# Changing a minibinder against a THIF-type NAD/FAD binding fold protein

Target, a THIF-type NAD/FAD binding fold domain-containing protein from Opisthokonta: MKRMQSSNVLVSGLRGLGVEIAKNVILGGVKSVTLHDQGQAEWRDLSSQFYLREEDLGKNRAEVSQTRLAELNSYVPVVAYTEALTDDYLTPFQVGYKLHYPSTPIPG

Starting minibinder: SSKEELRKEFLEFLIEVVIDYLKQQGDYWKLKVNDEDYKIEFNGEDEFDPEYDYEEIEIFQNVDDD

Predicted starting complex, target first:
């Protein structure tokens, strides 16, 4: 059992893996989740497994994700942040992890 | 400190989630965490292939005082 109740978590990059991470930390009962992305949902994001629909195209990925992910666990606040992820904004966070992996693009 | 233990537990949780996701995708992927190679080897190890799109995800954690 992982003790995550005291952790505030920010997830930046809400495509396939990022949404999966956010889902799991929310269901895991963290203290809060901030979803960050500056990009808009694109056709290549429709292959993401969880939540994205054609009606979401052109909307901010963090905002779209927030509407679906916020319903998973009523004890965990989920907010969207769509602006630049500056050092000032990140000051409250003690540690960061950068994950980098290949994904298969959707044609066109 | 207890905060260090909680951060280690979170990282272990994060890595388990990533590993499970990559296994569902079926093929070998190379994962980097803070510019270190961290990977599941289903096959041999190579450099990232420049012909693929890459997702970069940043996760930040703050453990509150109780």
């Amino acid at each position: 059992m992982k003790r995550m109740q005291s952790s505030n978590v920010l997830v930046s990059g809400l495509r396939g893996l990022g949404v999966e991470i956010a889902k799991n930390v929310i269901l895991g009962g963290v203290k809060s989740v901030t979803l960050h992305d500056q990009g808009q949902a694109e056709w290549r994001d429709l292959s993401s497994q969880f939540y994205l629909r054609e009606e979401d195209l052109g909307k901010n990925r963090a905002e779209v994700s927030q509407t679906r992910l916020a319903e998973l666990n009523s004890y965990v606040p989920v907010v969207a942040y769509t602006e630049a992820l500056t050092d000032d904004y990140l000051t409250p966070f003690q540690v960061g992890y950068k994950l980098h992996y290949p994904s298969t693009p959707i044609p066109g | 400190s207890s905060k260090e233990e909680l951060r280690k537990e979170f990282l272990e949780f994060l890595i388990e989630v990533v590993i499970d996701y990559l296994k569902q995708q079926g093929d070998y992927w190379k994962l980097k965490v803070n510019d270190e190679d961290y990977k599941i080897e289903f096959n041999g190890e190579d450099e990232f292939d420049p012909e693929y799109d890459y997702e970069e995800i940043e996760i930040f954690q703050n453990v509150d005082d109780d």

Every structure and binding outcome here was predicted by computation, not measured.

## 1. I57V/N62R

Our reference, meaning the best design so far, was initially the starting binder. On its third strand, I57 touched target L17, G18 and Y101, while N62 lay against P92 and F93 and hydrogen-bonded to Q94.

Predicted binding held steady, and we kept the reference. Valine preserved isoleucine's contacts, and arginine traded the Q94 bond for bonding to N8. Each apparently supplied similar enough chemistry.

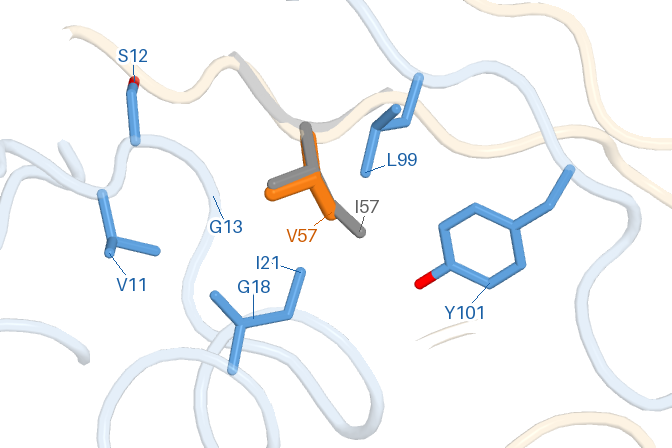
I57V near target G18, I21, L99 and Y101, with the old side chain gray, the new one orange and target residues blue. These views use one predicted model apiece and draw its polar contacts as dashes; the text goes by what most predictions agree on, which may be fewer bonds.

## 2. D53N/Q61N

On the same strand, binder D53 formed a salt bridge with target R44, and Q61 hydrogen-bonded to S7 and paired backbones with Q94 and V95.

Carrying D53N/Q61N, the binder was predicted to interact far more weakly than the reference. It shifted, leaving N53 without a lasting contact and N61 only grazing Q94 and V95. Lost charge, shorter reach or both could have been responsible.

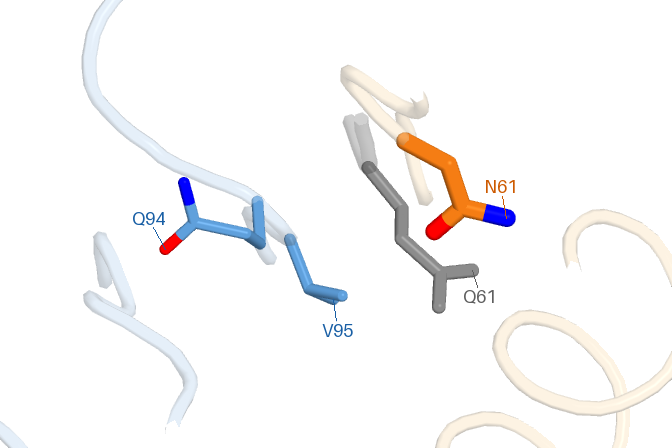
Q61N beside target Q94 and V95, with the old binder overlaid on the new pose.

## 3. Y21I/N34E

Y21, in the binder's helix, touched target G16, L17, E20 and Y101. N34, on its first strand, bonded to the backbone of G96 and K98.

The modelled complex was about as tight as the reference, which stayed. Isoleucine met target L17, E20 and I21, while E34 had no stable partner. Neither the ring nor the asparagine seemed essential.

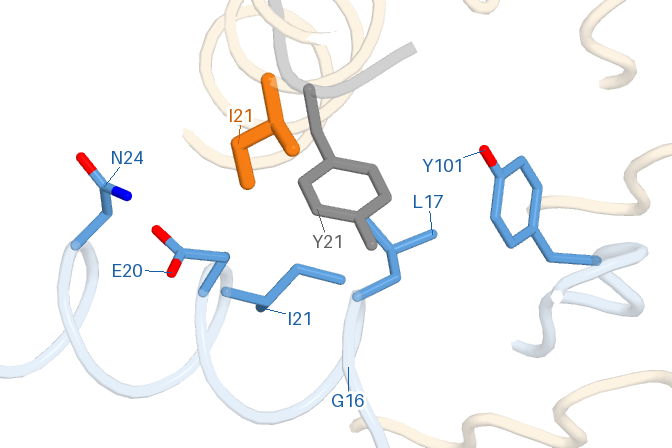
Y21I among target G16, L17, E20, I21 and Y101.

## 4. E56M/I57K

Back on the third strand, binder E56 made a salt bridge with target K98, and I57 nestled against L17, G18 and Y101.

The predicted verdict was much worse binding. No reliable arrangement emerged, so we had no new contacts to read. Burying lysine's charge in a nonpolar site was a plausible cause, though methionine also removed the salt bridge.

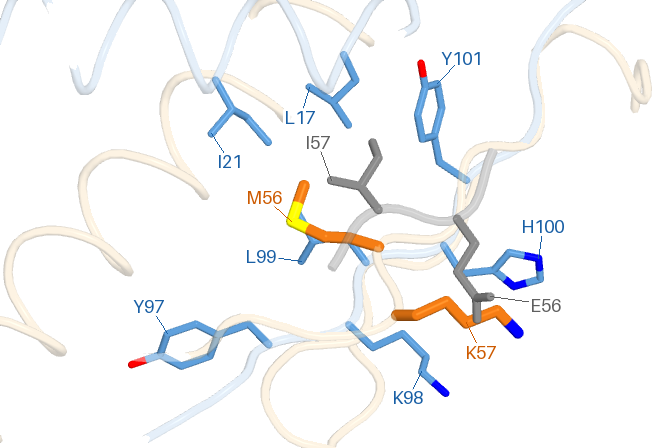
I57K and E56M, overlaid on the earlier pose, near target L17, I21, K98 and L99.

## 5. I57D/N62T

Here the binder's I57, beside target L17 and G18, became acidic, and N62, the partner of Q94, became threonine.

With these changes, the computed interaction was far weaker than the reference's, and the binder could not be placed with confidence. Threonine's share was unknown. But compare valine, lysine and aspartate: position 57 seemed to want a hydrophobic side chain.

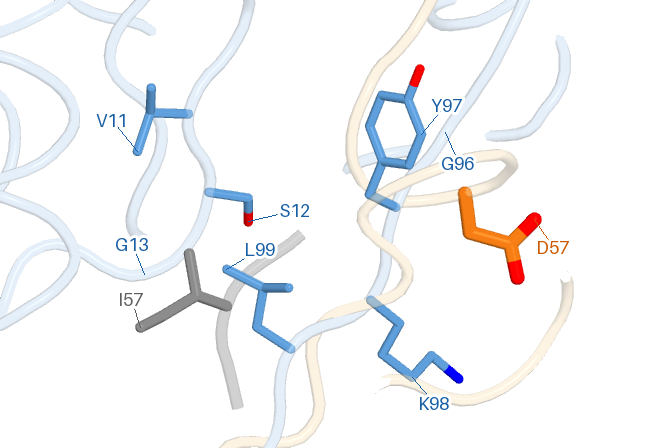
I57D, overlaid on the earlier pose, near target V11, S12, G13 and L99.

## 6. F13E/Y21D

Now consider the binder's helix. F13 rested on target M4, N24 and V25, and Y21 covered G16, L17, E20 and Y101.

This variant was predicted to bind much less tightly. E13 only brushed M1. D21 bonded to target K23 and N24, but sat near the like charge of E20. The new polar contacts probably could not repay the lost hydrophobic cover.

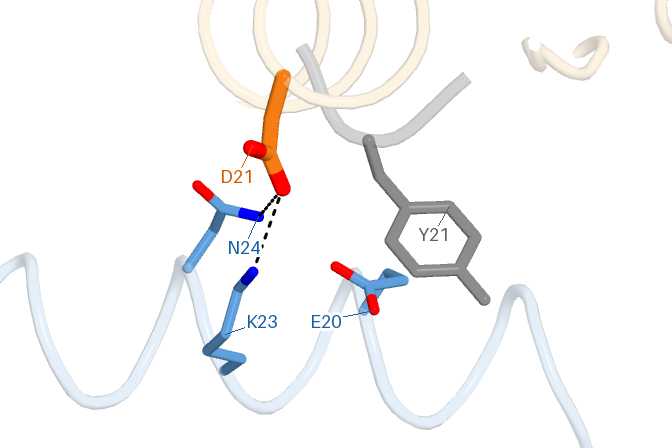
Y21D with target E20, K23 and N24, the old binder overlaid on the new pose.

## 7. Y54L/N62M

Binder Y54, on the third strand, lay along target H100, Y101 and P102, while N62 hydrogen-bonded to Q94.

Predicted binding worsened. Leucine no longer reached H100, and methionine kept its backbone pairing with N8 but lost the Q94 bond. Unlike arginine earlier, it offered no polar group in exchange. Either loss might have mattered.

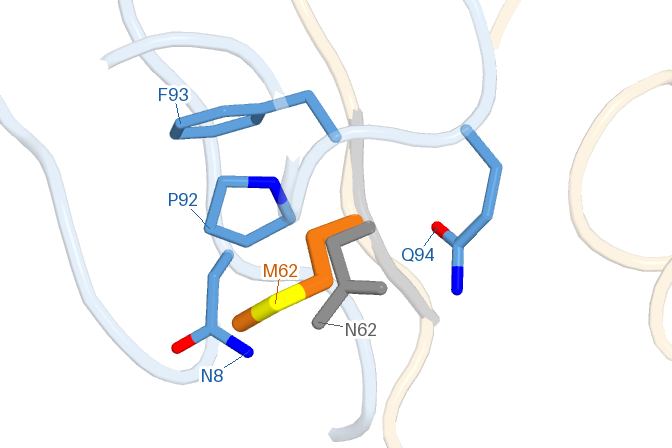
N62M beside target N8, P92, F93 and Q94.

## 8. E55L/F60L

Binder E55 hydrogen-bonded to target Y101 and the backbone of G16. Further along the strand, F60 sat among L10, L85, L90, F93 and G96.

Carrying both leucines, the binder formed a weaker modelled interaction and moved on the target. L55 touched L17 and P102 without those hydrogen bonds, and L60 lost L10, L85 and F93. Leucine seemed a poor substitute for a polar anchor, a broad ring or both.

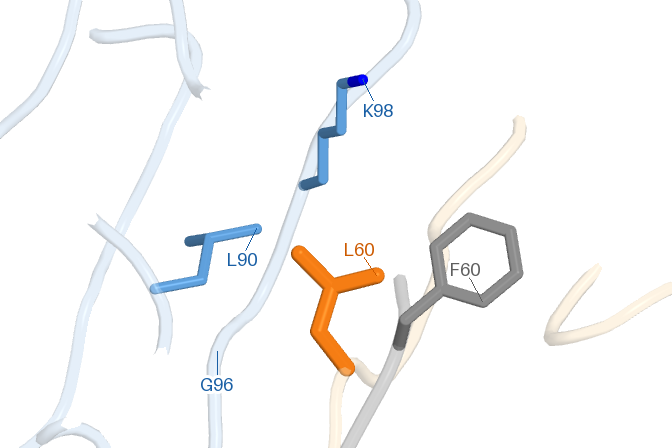
F60L with target L90, G96 and K98, the old binder overlaid on the new pose.

## 9. L6M/E58D

L6, in the binder's helix, leaned on target R3. E58, on the third strand, touched K98 and paired backbones with S12.

The complex was expected to be far less tight than the reference. In a shifted pose, M6 reached Q94, and D58 bonded to K98 and H100 instead of S12. Aspartate favors strands less than glutamate and may have upset the pairing, although methionine could have contributed.

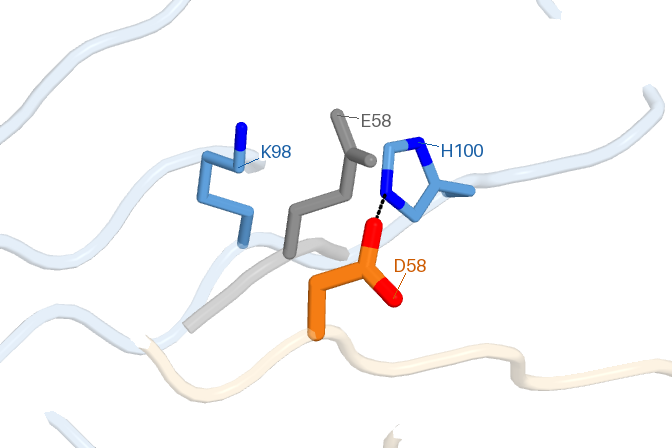
E58D with target K98 and H100, the old binder overlaid on the new pose.

## 10. D35G/E56Q

Binder D35 occupied a loop with no persistent target contact, and E56 formed its salt bridge with target K98.

Computed binding worsened sharply. The binder shifted, Q56 paired with H100, and G35 remained off the interface. The missing salt bridge might have hurt this design, or glycine might have loosened the loop; we could not separate the two.

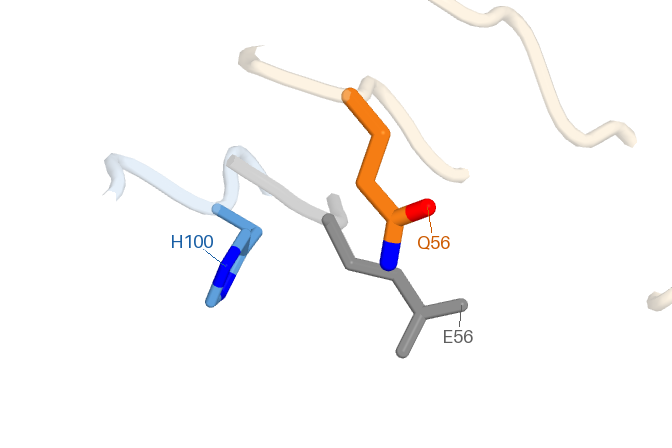
E56Q beside target H100, the old binder overlaid on the new pose.

## 11. Y38H/Q61I

Y38, on the binder's second strand, had no regular partner on the target. Q61 hydrogen-bonded to target S7 and touched V95.

Carrying Y38H/Q61I, the binder was predicted to interact more strongly, and it became the reference. H38 touched Y97 and paired backbones with K98. I61 kept the strand pairing while contacting M4, S7, V9 and V95. A hydrophobic, strand-favoring residue plausibly suited that largely nonpolar patch, though the gain belonged to the pair.

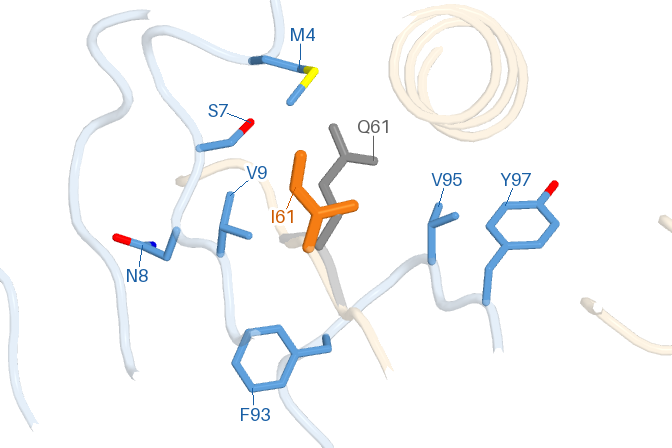
Q61I among target M4, S7, V9 and V95.

## 12. I59V/V63I

On the new reference's third strand, I59 touched target I21 and L99 and paired with Y97. V63 made a backbone hydrogen bond to Q94.

The modelled complex was tighter, so we carried these changes forward too. V59 gave up L99 but kept I21 and Y97, and I63 kept the Q94 bond. Elsewhere, binder F10 regained target V25, and H38 reached V95. Perhaps the interface settled better, but the changed residues' own contacts did not explain it.

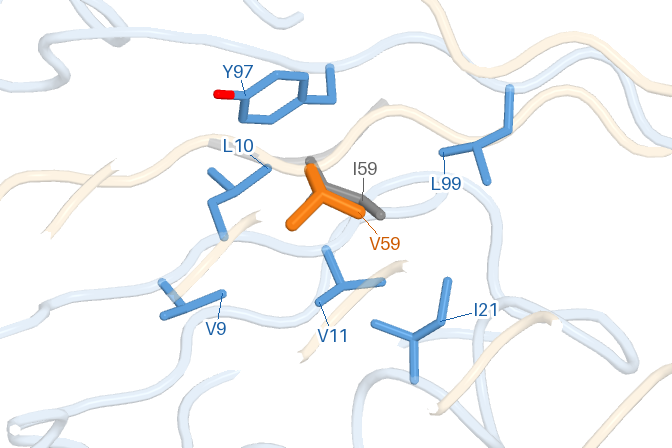
I59V near target V11, I21, Y97 and L99.

## 13. S1A/F60I

The binder's first residue, S1, made no steady contact, whereas F60 lay against target L10, L90, F93 and G96.

The prediction was for poorer binding. A1 also stayed clear of the target, and I60 kept its backbone pairing but lost L90. That pointed toward isoleucine underfilling the site, without proving it.

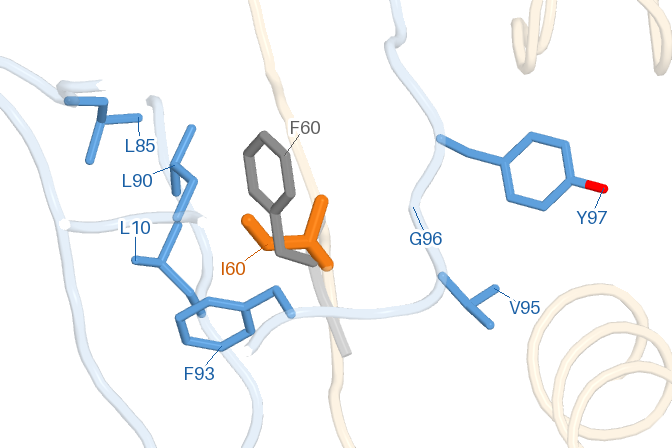
I60 replacing F60 among target L10, L90, F93 and G96.

## 14. L6E/E56L

Binder L6 touched target R3 from the helix. In this reference, E56 hydrogen-bonded to H100 rather than bridging to K98.

With L6E/E56L, the predicted interaction roughly matched the reference, which we retained. E6 touched target S6 and bonded to S7, while L56 lay against K98 and H100. So an acid at 56 appeared dispensable, at least in this setting.

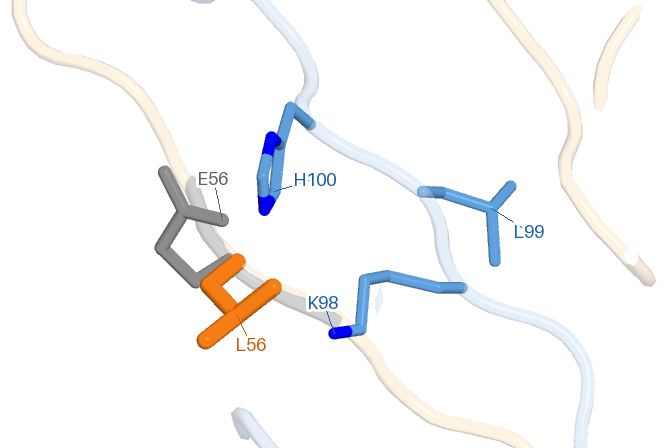
E56L beside target K98, L99 and H100.

## 15. H38N/V59I

Binder H38 touched target V95 and Y97 and paired with K98. V59, here returned to isoleucine, touched I21.

This variant was computed to bind less tightly than the reference. I59 added packing against Y97, but N38 lost its hold on the target. Losing the second strand's contact seemed a likely cost, though undoing I59V may also have counted.

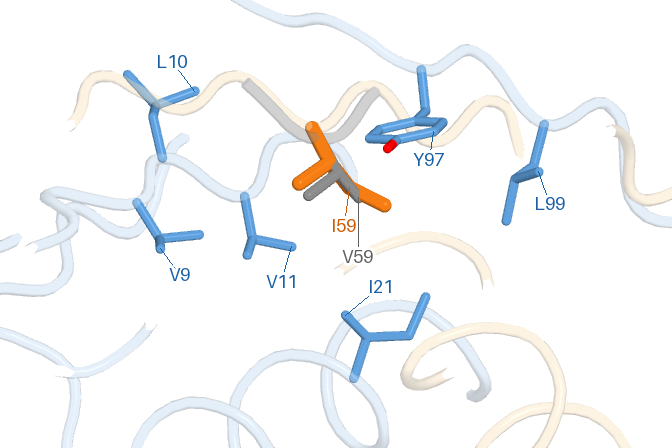
V59I near target V11, I21, Y97 and L99.

## 16. D53Q/N62L

Binder D53 now formed salt bridges with target R15 and R44, and N62 still hydrogen-bonded to Q94.

Binding, as modelled, declined. Q53 bonded to R44 and gained contacts with T104 and I106, but had no charge to offer the arginines. L62 retained P92 and F93 and lost the Q94 bond. Both losses echoed earlier trials, and either could have contributed.

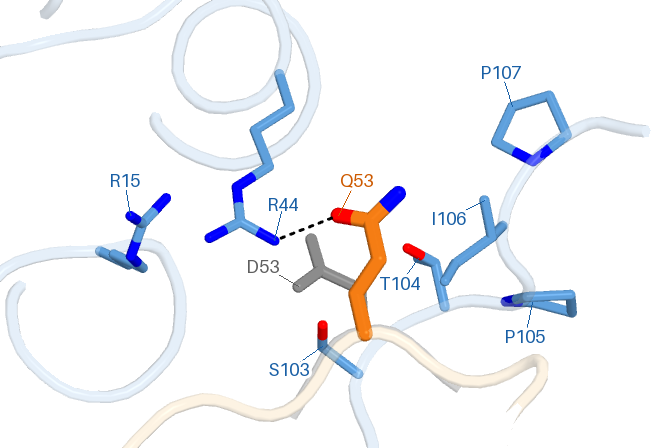
D53Q near target R15, R44, S103, T104 and I106.

## 17. F42W/F60Y

F42, on the binder's second strand, lay along target L99 through P102. F60 occupied the site lined by L10, L90 and F93.

Carrying these larger aromatics, the binder had a far weaker predicted interaction. W42 lost L99 but paired with H100, and Y60 kept phenylalanine's partners. The contacts hardly explained so large a drop; tryptophan's bulk or a buried tyrosine hydroxyl were possibilities.

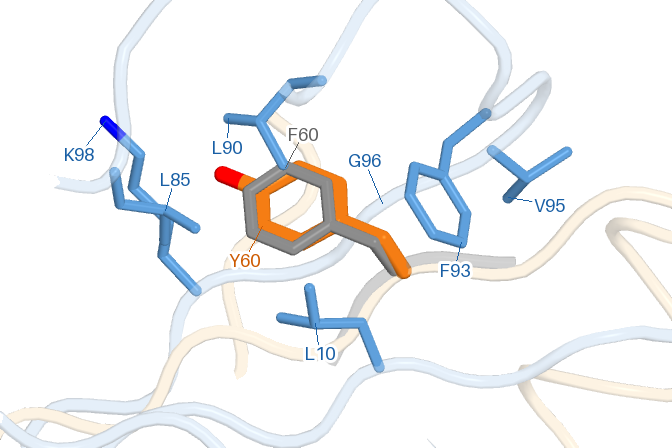
F60Y among target L10, L90, F93 and G96.

## 18. L11V/H38V

L11, in the binder's helix, touched target Y97, as did H38, which also met V95 and paired with K98.

The complex was predicted to be less tight than the reference. V11 still reached Y97, but V38, like asparagine before it, made no lasting contact. That repetition suggested histidine helped seat the second strand, although the smaller residue at 11 may have mattered too.

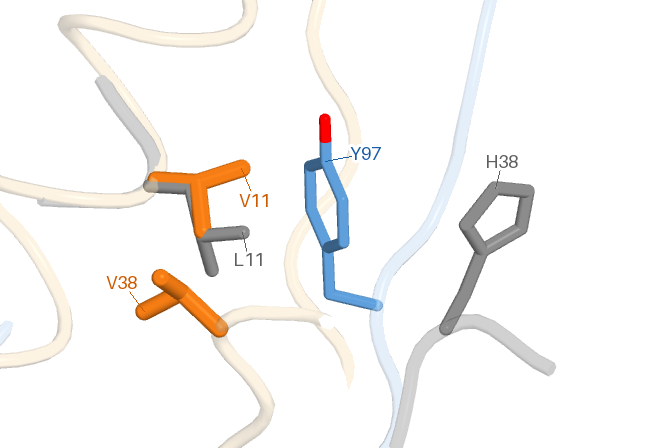
H38V and L11V beside target Y97, the old binder overlaid on the new pose.

## What the predictions favored

The best design came from trial 12 and carried Y38H/I59V/Q61I/V63I: SSKEELRKEFLEFLIEVVIDYLKQQGDYWKLKVNDEDHKIEFNGEDEFDPEYDYEEIEVFINIDDD

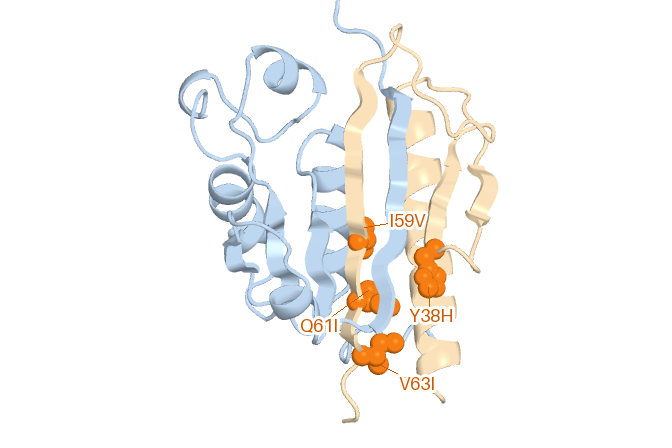
The final complex, with the target pale blue, the binder pale orange and side chains differing from the start as orange spheres.

So what did this target want? Since changes always came in pairs, our preferences at single positions remained inferences. The predictions favored a binder whose third strand paired with the target's backbone on both sides, around N8 to S12 and Q94 to S103. Along that strand they favored isoleucine or valine at 57, valine at 59 together with isoleucine at 63, phenylalanine at 60 and isoleucine at 61.

Polar positions had their own preferences: aspartate at 53 facing target R15 and R44, glutamate at 55 and 58, and a hydrogen-bonding side chain at 62. The best model also used binder H38 against target V95 and Y97, and F42 and Y54 around Y101 and P102. Its helix laid F10, F13, L14 and V17 over the surface around target I21 and V25, with position 21 accepting tyrosine or isoleucine. Positions 6 and 56 tolerated a joint change in the later design.

The predictions argued against charge at 57, acids at 13 and 21 together, neutralizing D53, and replacing H38 or F60, even with a close relative of phenylalanine.